# Reshaping a nanobody against menaquinone-dependent protoporphyrinogen oxidase

The target is bacterial menaquinone-dependent protoporphyrinogen oxidase: MEIKVLVTYASMHGSTQEVAEDIAATLRSQGVEVDLRSIRAVRSLEGYRAAVLGAPFYMFHWHTDARRFLVRFQRELTSGLPIAIFAGGPIEDSNEQWRDRRSDLDKELAKFPWLTPVSVQLIGGKFDPARLRFPYNLIPAMRNMPANDLRDWAVIRAWASALPEKFQLVVSH

The starting nanobody, numbered sequentially rather than by an antibody scheme: QLQLVESGGGLVQAGGSMRLSCAASRNILAYALGWHRQAPGKQRELVAKISVLGTDYADSVKGRFTISRDNTKNTVYLQMNSLKVEDTAVYYCAAEVLGFGTAYWGQGTQVTVSS

In silico complex, binder last:
């Protein structure tokens, strides 16, 4: 029996992509076959037993590609394909930022009342002025901001390790 | 820590105009800034946003509201024309590091549009 999971992401600067890569590696270490693809490269959900969808907040909204993914695949997601969701969040480590970003994520997901994710995880963000992608790398004010990385890899790996059970997967030896 | 202070709210008759201001405590070039509003009993919604990369508006305010900024004063403005009773809300200025999810919020300013 082929058990294949889609791990799909949008990323502005690479930090959410790195989280998706680590989630995929964690699932693979548990014997799960994983396709890791950017959202824009996903053509169909046929052949997957589950999906993991991740994206950062951008311009006061959860990334447009993630929202469009939910609309595009509504039929599959309401037909019993389990989905787990993660979102890139704060680059400032305060209780208010974590609470507010989780509330914003919940409000974004509430726009899809048909959606019942098996798990939703807010993860810390990373700001690295030396690694900004175009066009952000051309903005002098951003290059001068201090670096920060709030990604907790132990939390991310623990979350990912719990997903096969939440997806009700049977993993072969 | 970025601090934001809104001003310019108040009472206005339907069809009237009002300009809101949001003063930032530091240079705003690395930030996306937005105006949000929360009407009684409703969720807070984004009305307009601006950054060095451009502007965008909620459909409900396109053609009536204009967001602008003055980088020398670290200030963002919302010009609201053709106001409707439905525009009655507390208006909040918010900023986030451009392309990242950390946001800073002002305390809000009340806009009341009477019929």
């Amino acid at each position: 029996m082929e058990i294949k999971v889609l791990v799909t992401y949008a990323s502005m600067h690479g930090s959410t992509q790195e989280v998706a890569e680590d989630i995929a590696a964690t699932l693979r270490s548990q014997g799960v076959e994983v396709d890791l693809r950017s959202i824009r490269a996903v053509r169909s959900l046929e052949g997957y037993r589950a999906a993991v969808l991740g994206a950062p907040f951008y311009m006061f909204h959860w990334h447009t590609d993630a929202r469009r993914f939910l609309v595009r695949f509504q039929r599959e997601l309401t037909s019993g394909l389990p989905i787990a969701i993660f979102a890139g969040g704060p680059i400032e480590d305060s209780n208010e930022q974590w609470r507010d970003r989780r509330s914003d994520l919940d409000k974004e997901l509430a726009k899809f009342p048909w959606l019942t994710p098996v798990s939703v995880q807010l993860i810390g963000g990373k700001f690295d002025p030396a690694r900004l992608r175009f066009p952000y790398n051309l903005i002098p004010a951003m290059r001068n901001m201090p670096a920060n990385d709030l990604r907790d890899w132990a939390v991310i790996r623990a979350w990912a390790s719990a997903l096969p059970e939440k997806f009700q997967l049977v993993v072969s030896h | 820590q970025l601090q934001l202070v809104e001003s310019g709210g108040g009472l206005v008759q339907a069809g009237g105009s009002m300009r809101l201001s949001c003063a930032a405590s530091r240079n705003i070039l690395a930030y996306a800034l937005g105006w949000h509003r929360q009407a009684p009993g409703k969720q807070r919604e984004l009305v307009a946003k601006i950054s060095v990369l451009g502007t965008d508006y909620a459909d409900s305010v396109k053609g009536r509201f204009t967001i602008s900024r003055d980088n020398t004063k670290n200030t963002v403005y919302l010009q609201m024309n053709s106001l409707k009773v439905e525009d009655t809300a507390v208006y909040y200025c918010a900023a986030e590091v451009l392309g990242f999810g950390t946001a800073y919020w002002g305390q809000g300013t009340q806009v009341t549009v009477s019929s």

Every structure and outcome here is a computed prediction, and no binding has been measured.

## Step 1

Leu29Val, Leu53Val and Thr102Val together score far below the reference, meaning the best design so far, here the starting nanobody. In the reference, binder Leu53 rests against target Pro135 and Tyr136, and binder Thr102 hydrogen-bonds to the target backbone at Ile91 and Glu92. Valine shortens both leucines and removes threonine's hydroxyl. The variant cannot be placed reliably on the target, so which change matters is unknown.

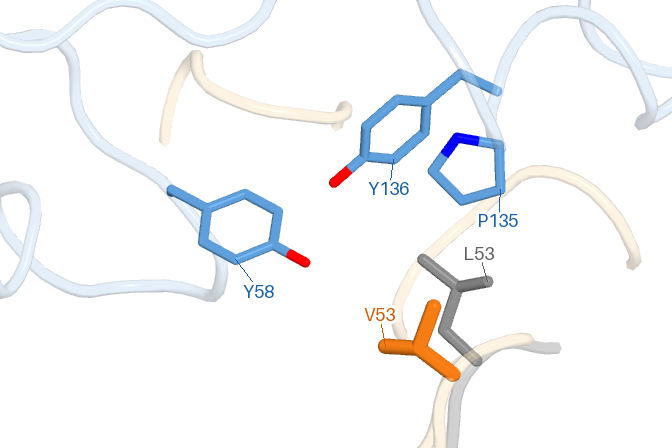
Leu53Val, overlaid on the earlier design's pose, with the old side chain gray, the new one orange and target Tyr58, Pro135 and Tyr136 blue. These views use one predicted model apiece and draw its polar contacts as dashes; some don't hold up in repeat predictions, and the text doesn't count them.

## Step 2

Combining Val97Ile, Phe100Met and Gly101Asp in the CDR3 loop also scores far below the reference. Binder Phe100 originally nestles among target residues including His13, Ile91, Phe127 and Leu132, while the backbone of binder Gly101 bonds to target Arg101. Losing the ring, or trading flexible glycine for a charged residue, could disturb this fit, but the predicted pose is too uncertain to tell.

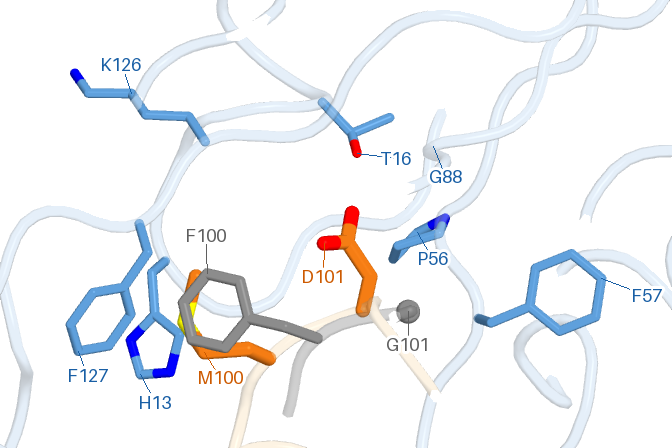
Phe100Met and Gly101Asp, with target His13, Phe57, Lys126 and Phe127.

## Step 3

With Leu29Val, Gly34Val and Glu96Asp, the design scores below the reference. Binder Val29 and Val34 make fuller contact with target Ala141 and Phe60, respectively. Binder Asp96 forms a salt bridge with target Arg101 but gives up glutamate's hydrogen bonds to the target backbone at Met59 and Phe60. Aspartate is one carbon shorter, and the lost reach may outweigh the gains.

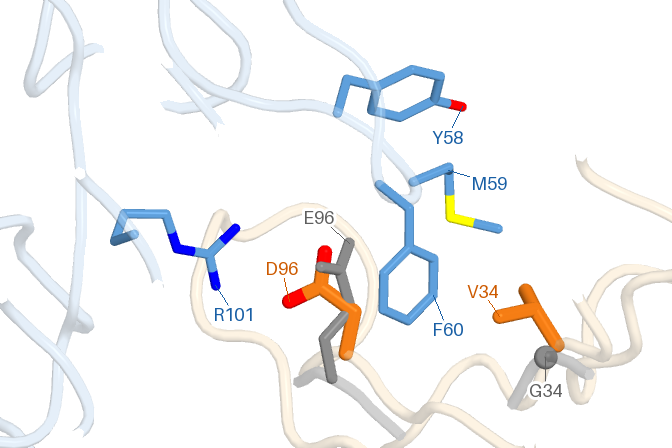
Glu96Asp and Gly34Val, with target Met59, Phe60 and Arg101.

## Step 4

The swaps Leu98Phe, Gly99Val and Thr102Arg score far below the reference. Beforehand, binder Leu98 lies against target Tyr136 and Met142, and binder Thr102 against target Ile91 and Gln97. Each swap adds bulk to CDR3, so crowding is conceivable, but there is no dependable pose in which to check.

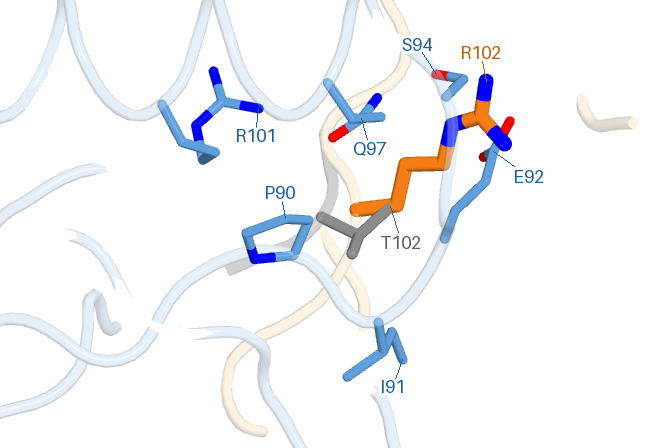
Thr102Arg, overlaid on the earlier design's pose, with target Ile91, Glu92, Gln97 and Arg101.

## Step 5

Gly99Leu with Ala103Arg scores above the reference, and both swaps are carried forward. Where glycine only grazes the surface, binder Leu99 reaches target Met12, Tyr58, Tyr136 and Met142, a largely hydrophobic patch. Binder Arg103 keeps the backbone hydrogen bond to target Gln97, leans on target Phe60 and forms a salt bridge with target Asp104, despite the nearby positive charge of target Arg101.

The binder's framework joins in too, with Arg44 and Trp105 hydrogen-bonding to target Lys107 and Asp100, respectively. This step alone cannot divide the credit between the swaps.

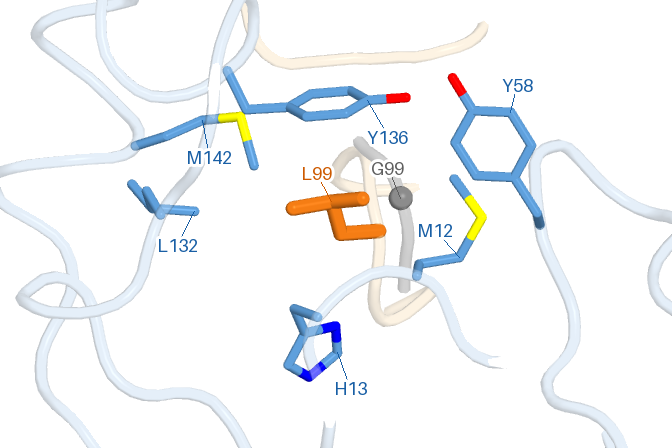
Gly99Leu, with target Met12, Tyr58, Tyr136 and Met142.

## Step 6

On its own, Leu33Phe in CDR1 scores above the reference and is kept. Leucine and phenylalanine alike only brush target Phe60, and binder Leu98 loses a contact with target Met59. The contacts do not explain the improvement.

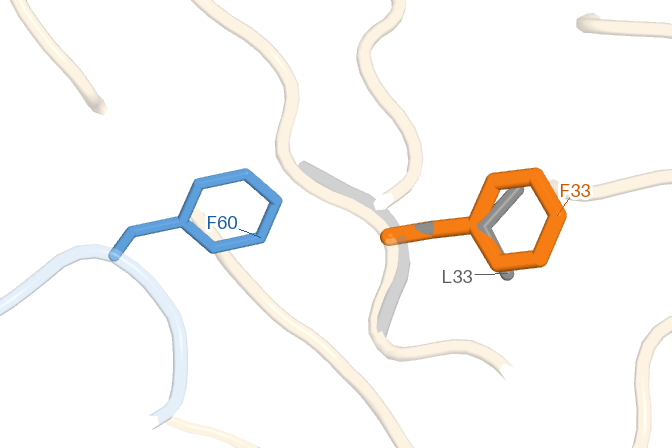
Leu33Phe, with target Phe60.

## Step 7

The variant carrying Val97Leu, Gly101Ser and Thr102Leu scores above the reference and replaces it. Binder Leu97 keeps its contact with target Met145 and extends to Met142. Binder Ser101 fits against target Gly89, hydrogen-bonds to target Arg101 and pairs backbone to backbone with target Ile91. Binder Leu102 covers target Ile91, Glu92 and Gln97, whereas threonine by this stage lies only against Glu92.

Broader packing around a small polar residue plausibly seats the loop better, though no swap is tested separately.

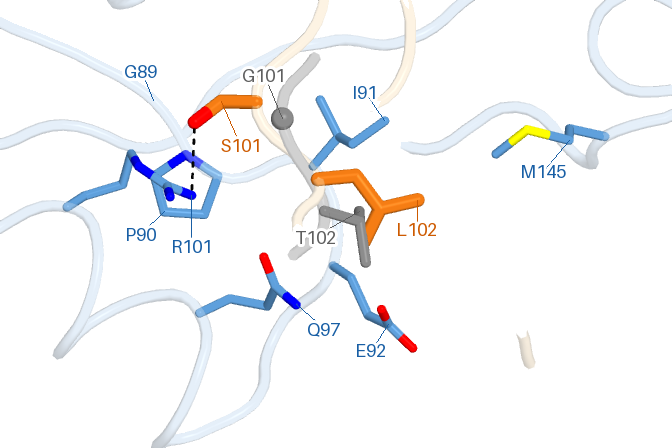
Gly101Ser and Thr102Leu, with target Gly89, Ile91, Glu92, Gln97 and Arg101.

## Step 8

Leu99Ile scores about level with the reference, so leucine stays. Binder Ile99 still touches target Tyr136 and adds target Met12. The site seems to accept either branching pattern at this size, and an extra contact need not improve a design.

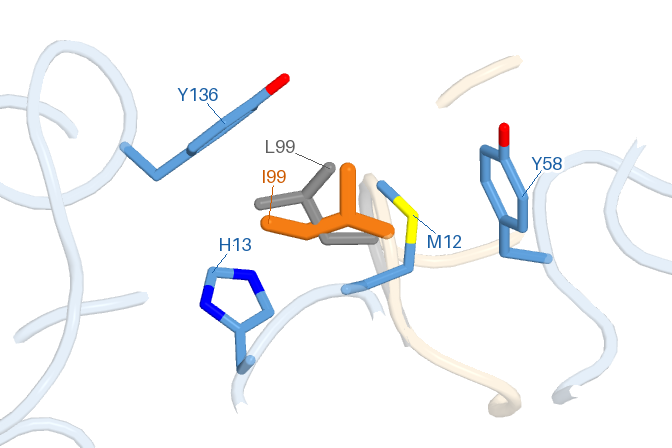
Leu99Ile, with target Met12, His13, Tyr58 and Tyr136.

## Step 9

Pairing Ser101Gly with Arg103Tyr scores far below the reference. Binder Gly101 bonds to target Arg101 through its backbone but loses the pairing with target Ile91. Binder Tyr103 lies against target Phe60 and Arg101, yet a neutral ring cannot replace the salt bridge to target Asp104. Binder Arg44 and Lys49 also release target Lys107 and His61, respectively. Either swap could be responsible.

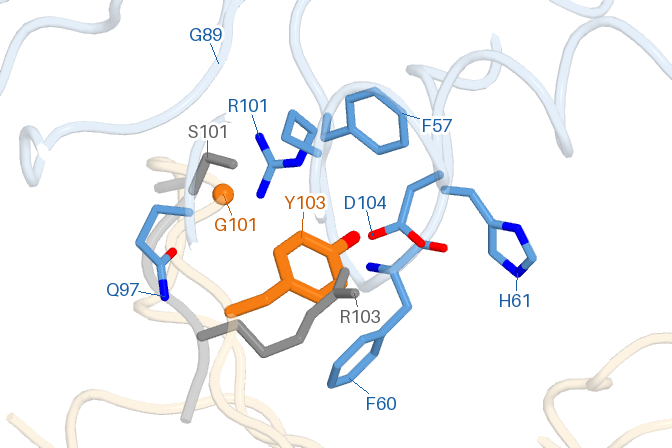
Arg103Tyr and Ser101Gly, with target Phe60, Gly89, Arg101 and Asp104.

## Step 10

The single swap Ser101Phe scores below the reference. The ring spreads over target Pro90, Gln97, Asp100 and Arg101, and the backbone pairing with target Ile91 survives. However, serine's hydrogen bond to target Arg101 disappears, as do those from binder Glu96 to the target backbone at Met59 and Phe60. The added packing apparently fails to repay these polar losses.

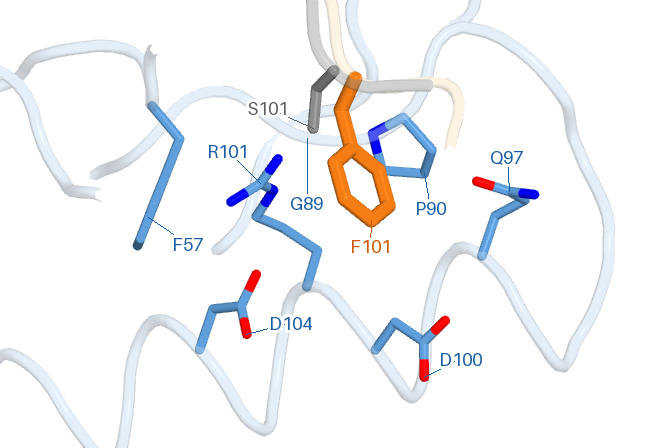
Ser101Phe, with target Pro90, Gln97, Asp100 and Arg101.

## Step 11

Leu53Phe, Phe100Asn and Leu102Glu yield a design that scores below the reference. In CDR2, binder residue 53 shifts from target Met59 to Pro135 and Tyr136. Binder Asn100 retains target Ile91 and Phe127 but lets go of His13, Leu132 and Met142, while binder Glu102 puts a negative charge beside target Glu92. Poorer hydrophobic coverage and charge repulsion are both reasonable suspects.

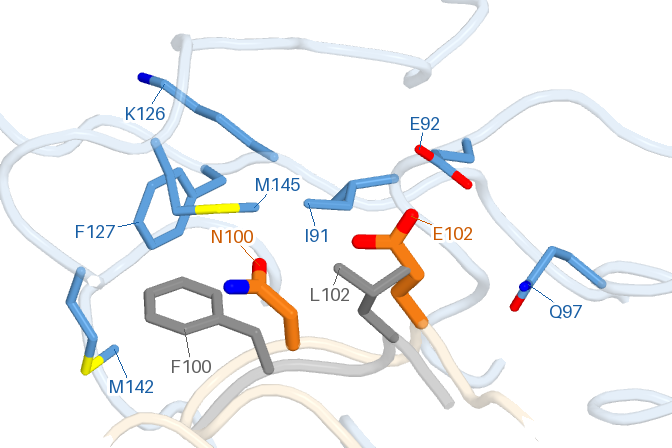
Phe100Asn and Leu102Glu, with target Ile91, Glu92, Phe127 and Met142.

## Step 12

Made together, Leu97Met and Ser101Trp score below the reference. Binder Met97 touches target Met142 and Met145, just as leucine does. Binder Trp101 resembles the phenylalanine of step 10, gaining packing but lacking the hydrogen bond to target Arg101, and neighboring binder Phe100 loses target Leu132. This fits a preference for a small side chain at 101, although methionine may contribute.

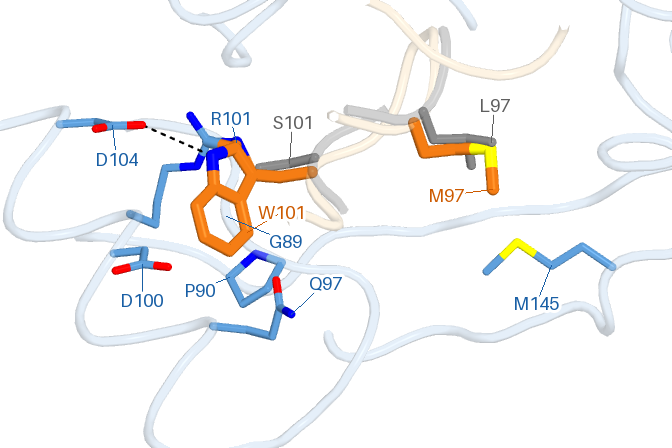
Ser101Trp and Leu97Met, with target Pro90, Gln97, Arg101 and Met145.

## Step 13

With Ser101Gly and Arg103Ser, the nanobody scores far below the reference. Glycine again forfeits the backbone pairing with target Ile91. Binder Ser103 hydrogen-bonds to target Arg101 but makes none of arginine's contacts with target Phe60, Gln97 or Asp104. Removing a positive charge near target Arg101 seems insufficient to offset these losses.

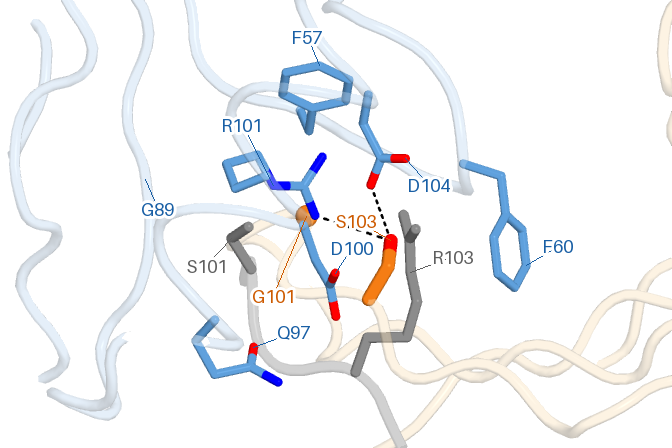
Arg103Ser and Ser101Gly, with target Phe60, Gln97, Arg101 and Asp104.

## Step 14

Arg103Tyr by itself scores far below the reference. Binder Tyr103 touches and hydrogen-bonds to target Arg101 and Asp104, but the salt bridge is gone, and binder Lys49 parts from target His61. Because binder Ser101 is retained, this step shows that replacing the arginine is enough for a large drop. Its charge pairing with target Asp104 is the likeliest reason.

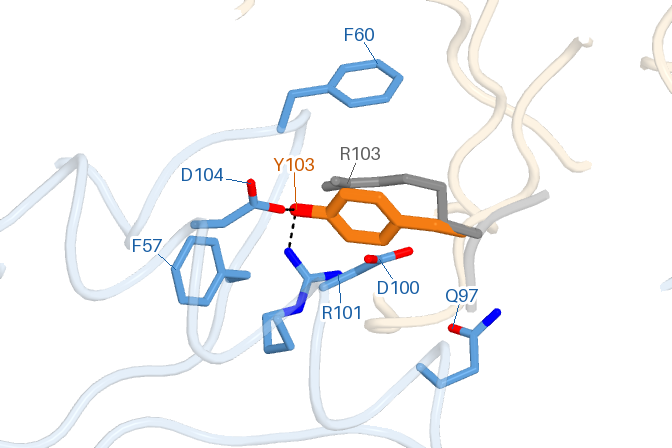
Arg103Tyr, with target Phe60, Gln97, Arg101 and Asp104.

## Step 15

Gly34Val combined with Leu99Phe scores far below the reference. Binder Phe99 keeps target Tyr136 and adds Met12, His13, Tyr58 and Met59. Binder Val34 presses on target Phe60, while binder His36 and Lys49 lose contact with that ring. Valine may take up room that Phe60 needs, which would also fit step 3, or phenylalanine may overfill its site.

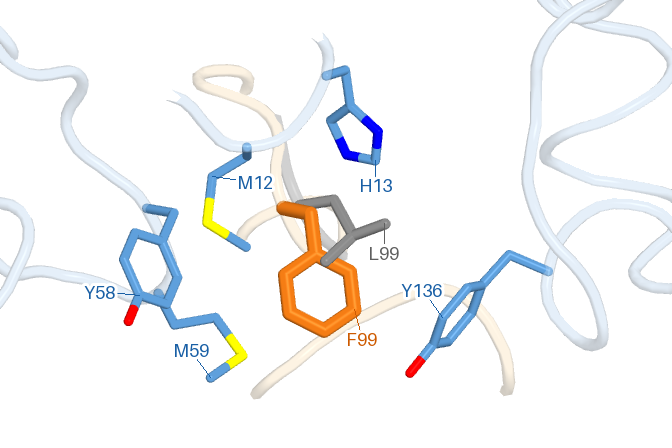
Leu99Phe, with target Met12, His13, Tyr58, Met59 and Tyr136.

## What this target wants from a binder

The best design comes from step 7 and carries Leu33Phe, Val97Leu, Gly99Leu, Gly101Ser, Thr102Leu and Ala103Arg. It scores far above the starting nanobody, and its interface is predicted with confidence.

Its sequence: QLQLVESGGGLVQAGGSMRLSCAASRNILAYAFGWHRQAPGKQRELVAKISVLGTDYADSVKGRFTISRDNTKNTVYLQMNSLKVEDTAVYYCAAELLLFSLRYWGQGTQVTVSS

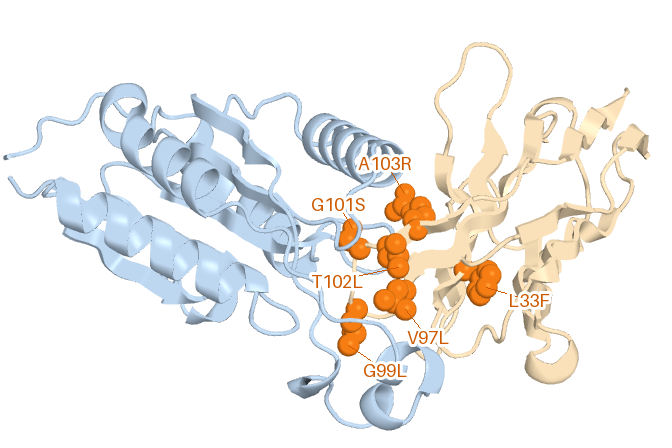
The whole final complex, with the target pale blue, the binder pale orange and side chains that differ from the start as orange spheres.

The predictions favor an interface carried by CDR3, mixing hydrophobic packing with well-placed polar groups. The clearest preferences are arginine at binder 103, facing target Asp104, and small, polar serine at binder 101, beside target Gly89 and Arg101. Phenylalanine at binder 33 also helps, for no evident reason.

Other preferences rest mostly on combined swaps and are less certain. They include glutamate at binder 96, reaching the target backbone at Met59 and Phe60, and an aromatic ring at binder 100, among target Ile91, Phe127 and Leu132. Leucines suit binder 97, 99 and 102, covering target Met145, Tyr136 and Ile91, respectively, with isoleucine about as good at 99. Glycine at binder 34 may leave space for binder His36 and Lys49 to meet target Phe60.

The predictions argue against replacing binder Arg103 or placing large rings at 101. More tentatively, they disfavor valine at binder 34, a shorter acid at 96, a ring at 99, losing the ring at 100 and charge at 102. They do not reward extra packing that comes at the expense of these polar anchors.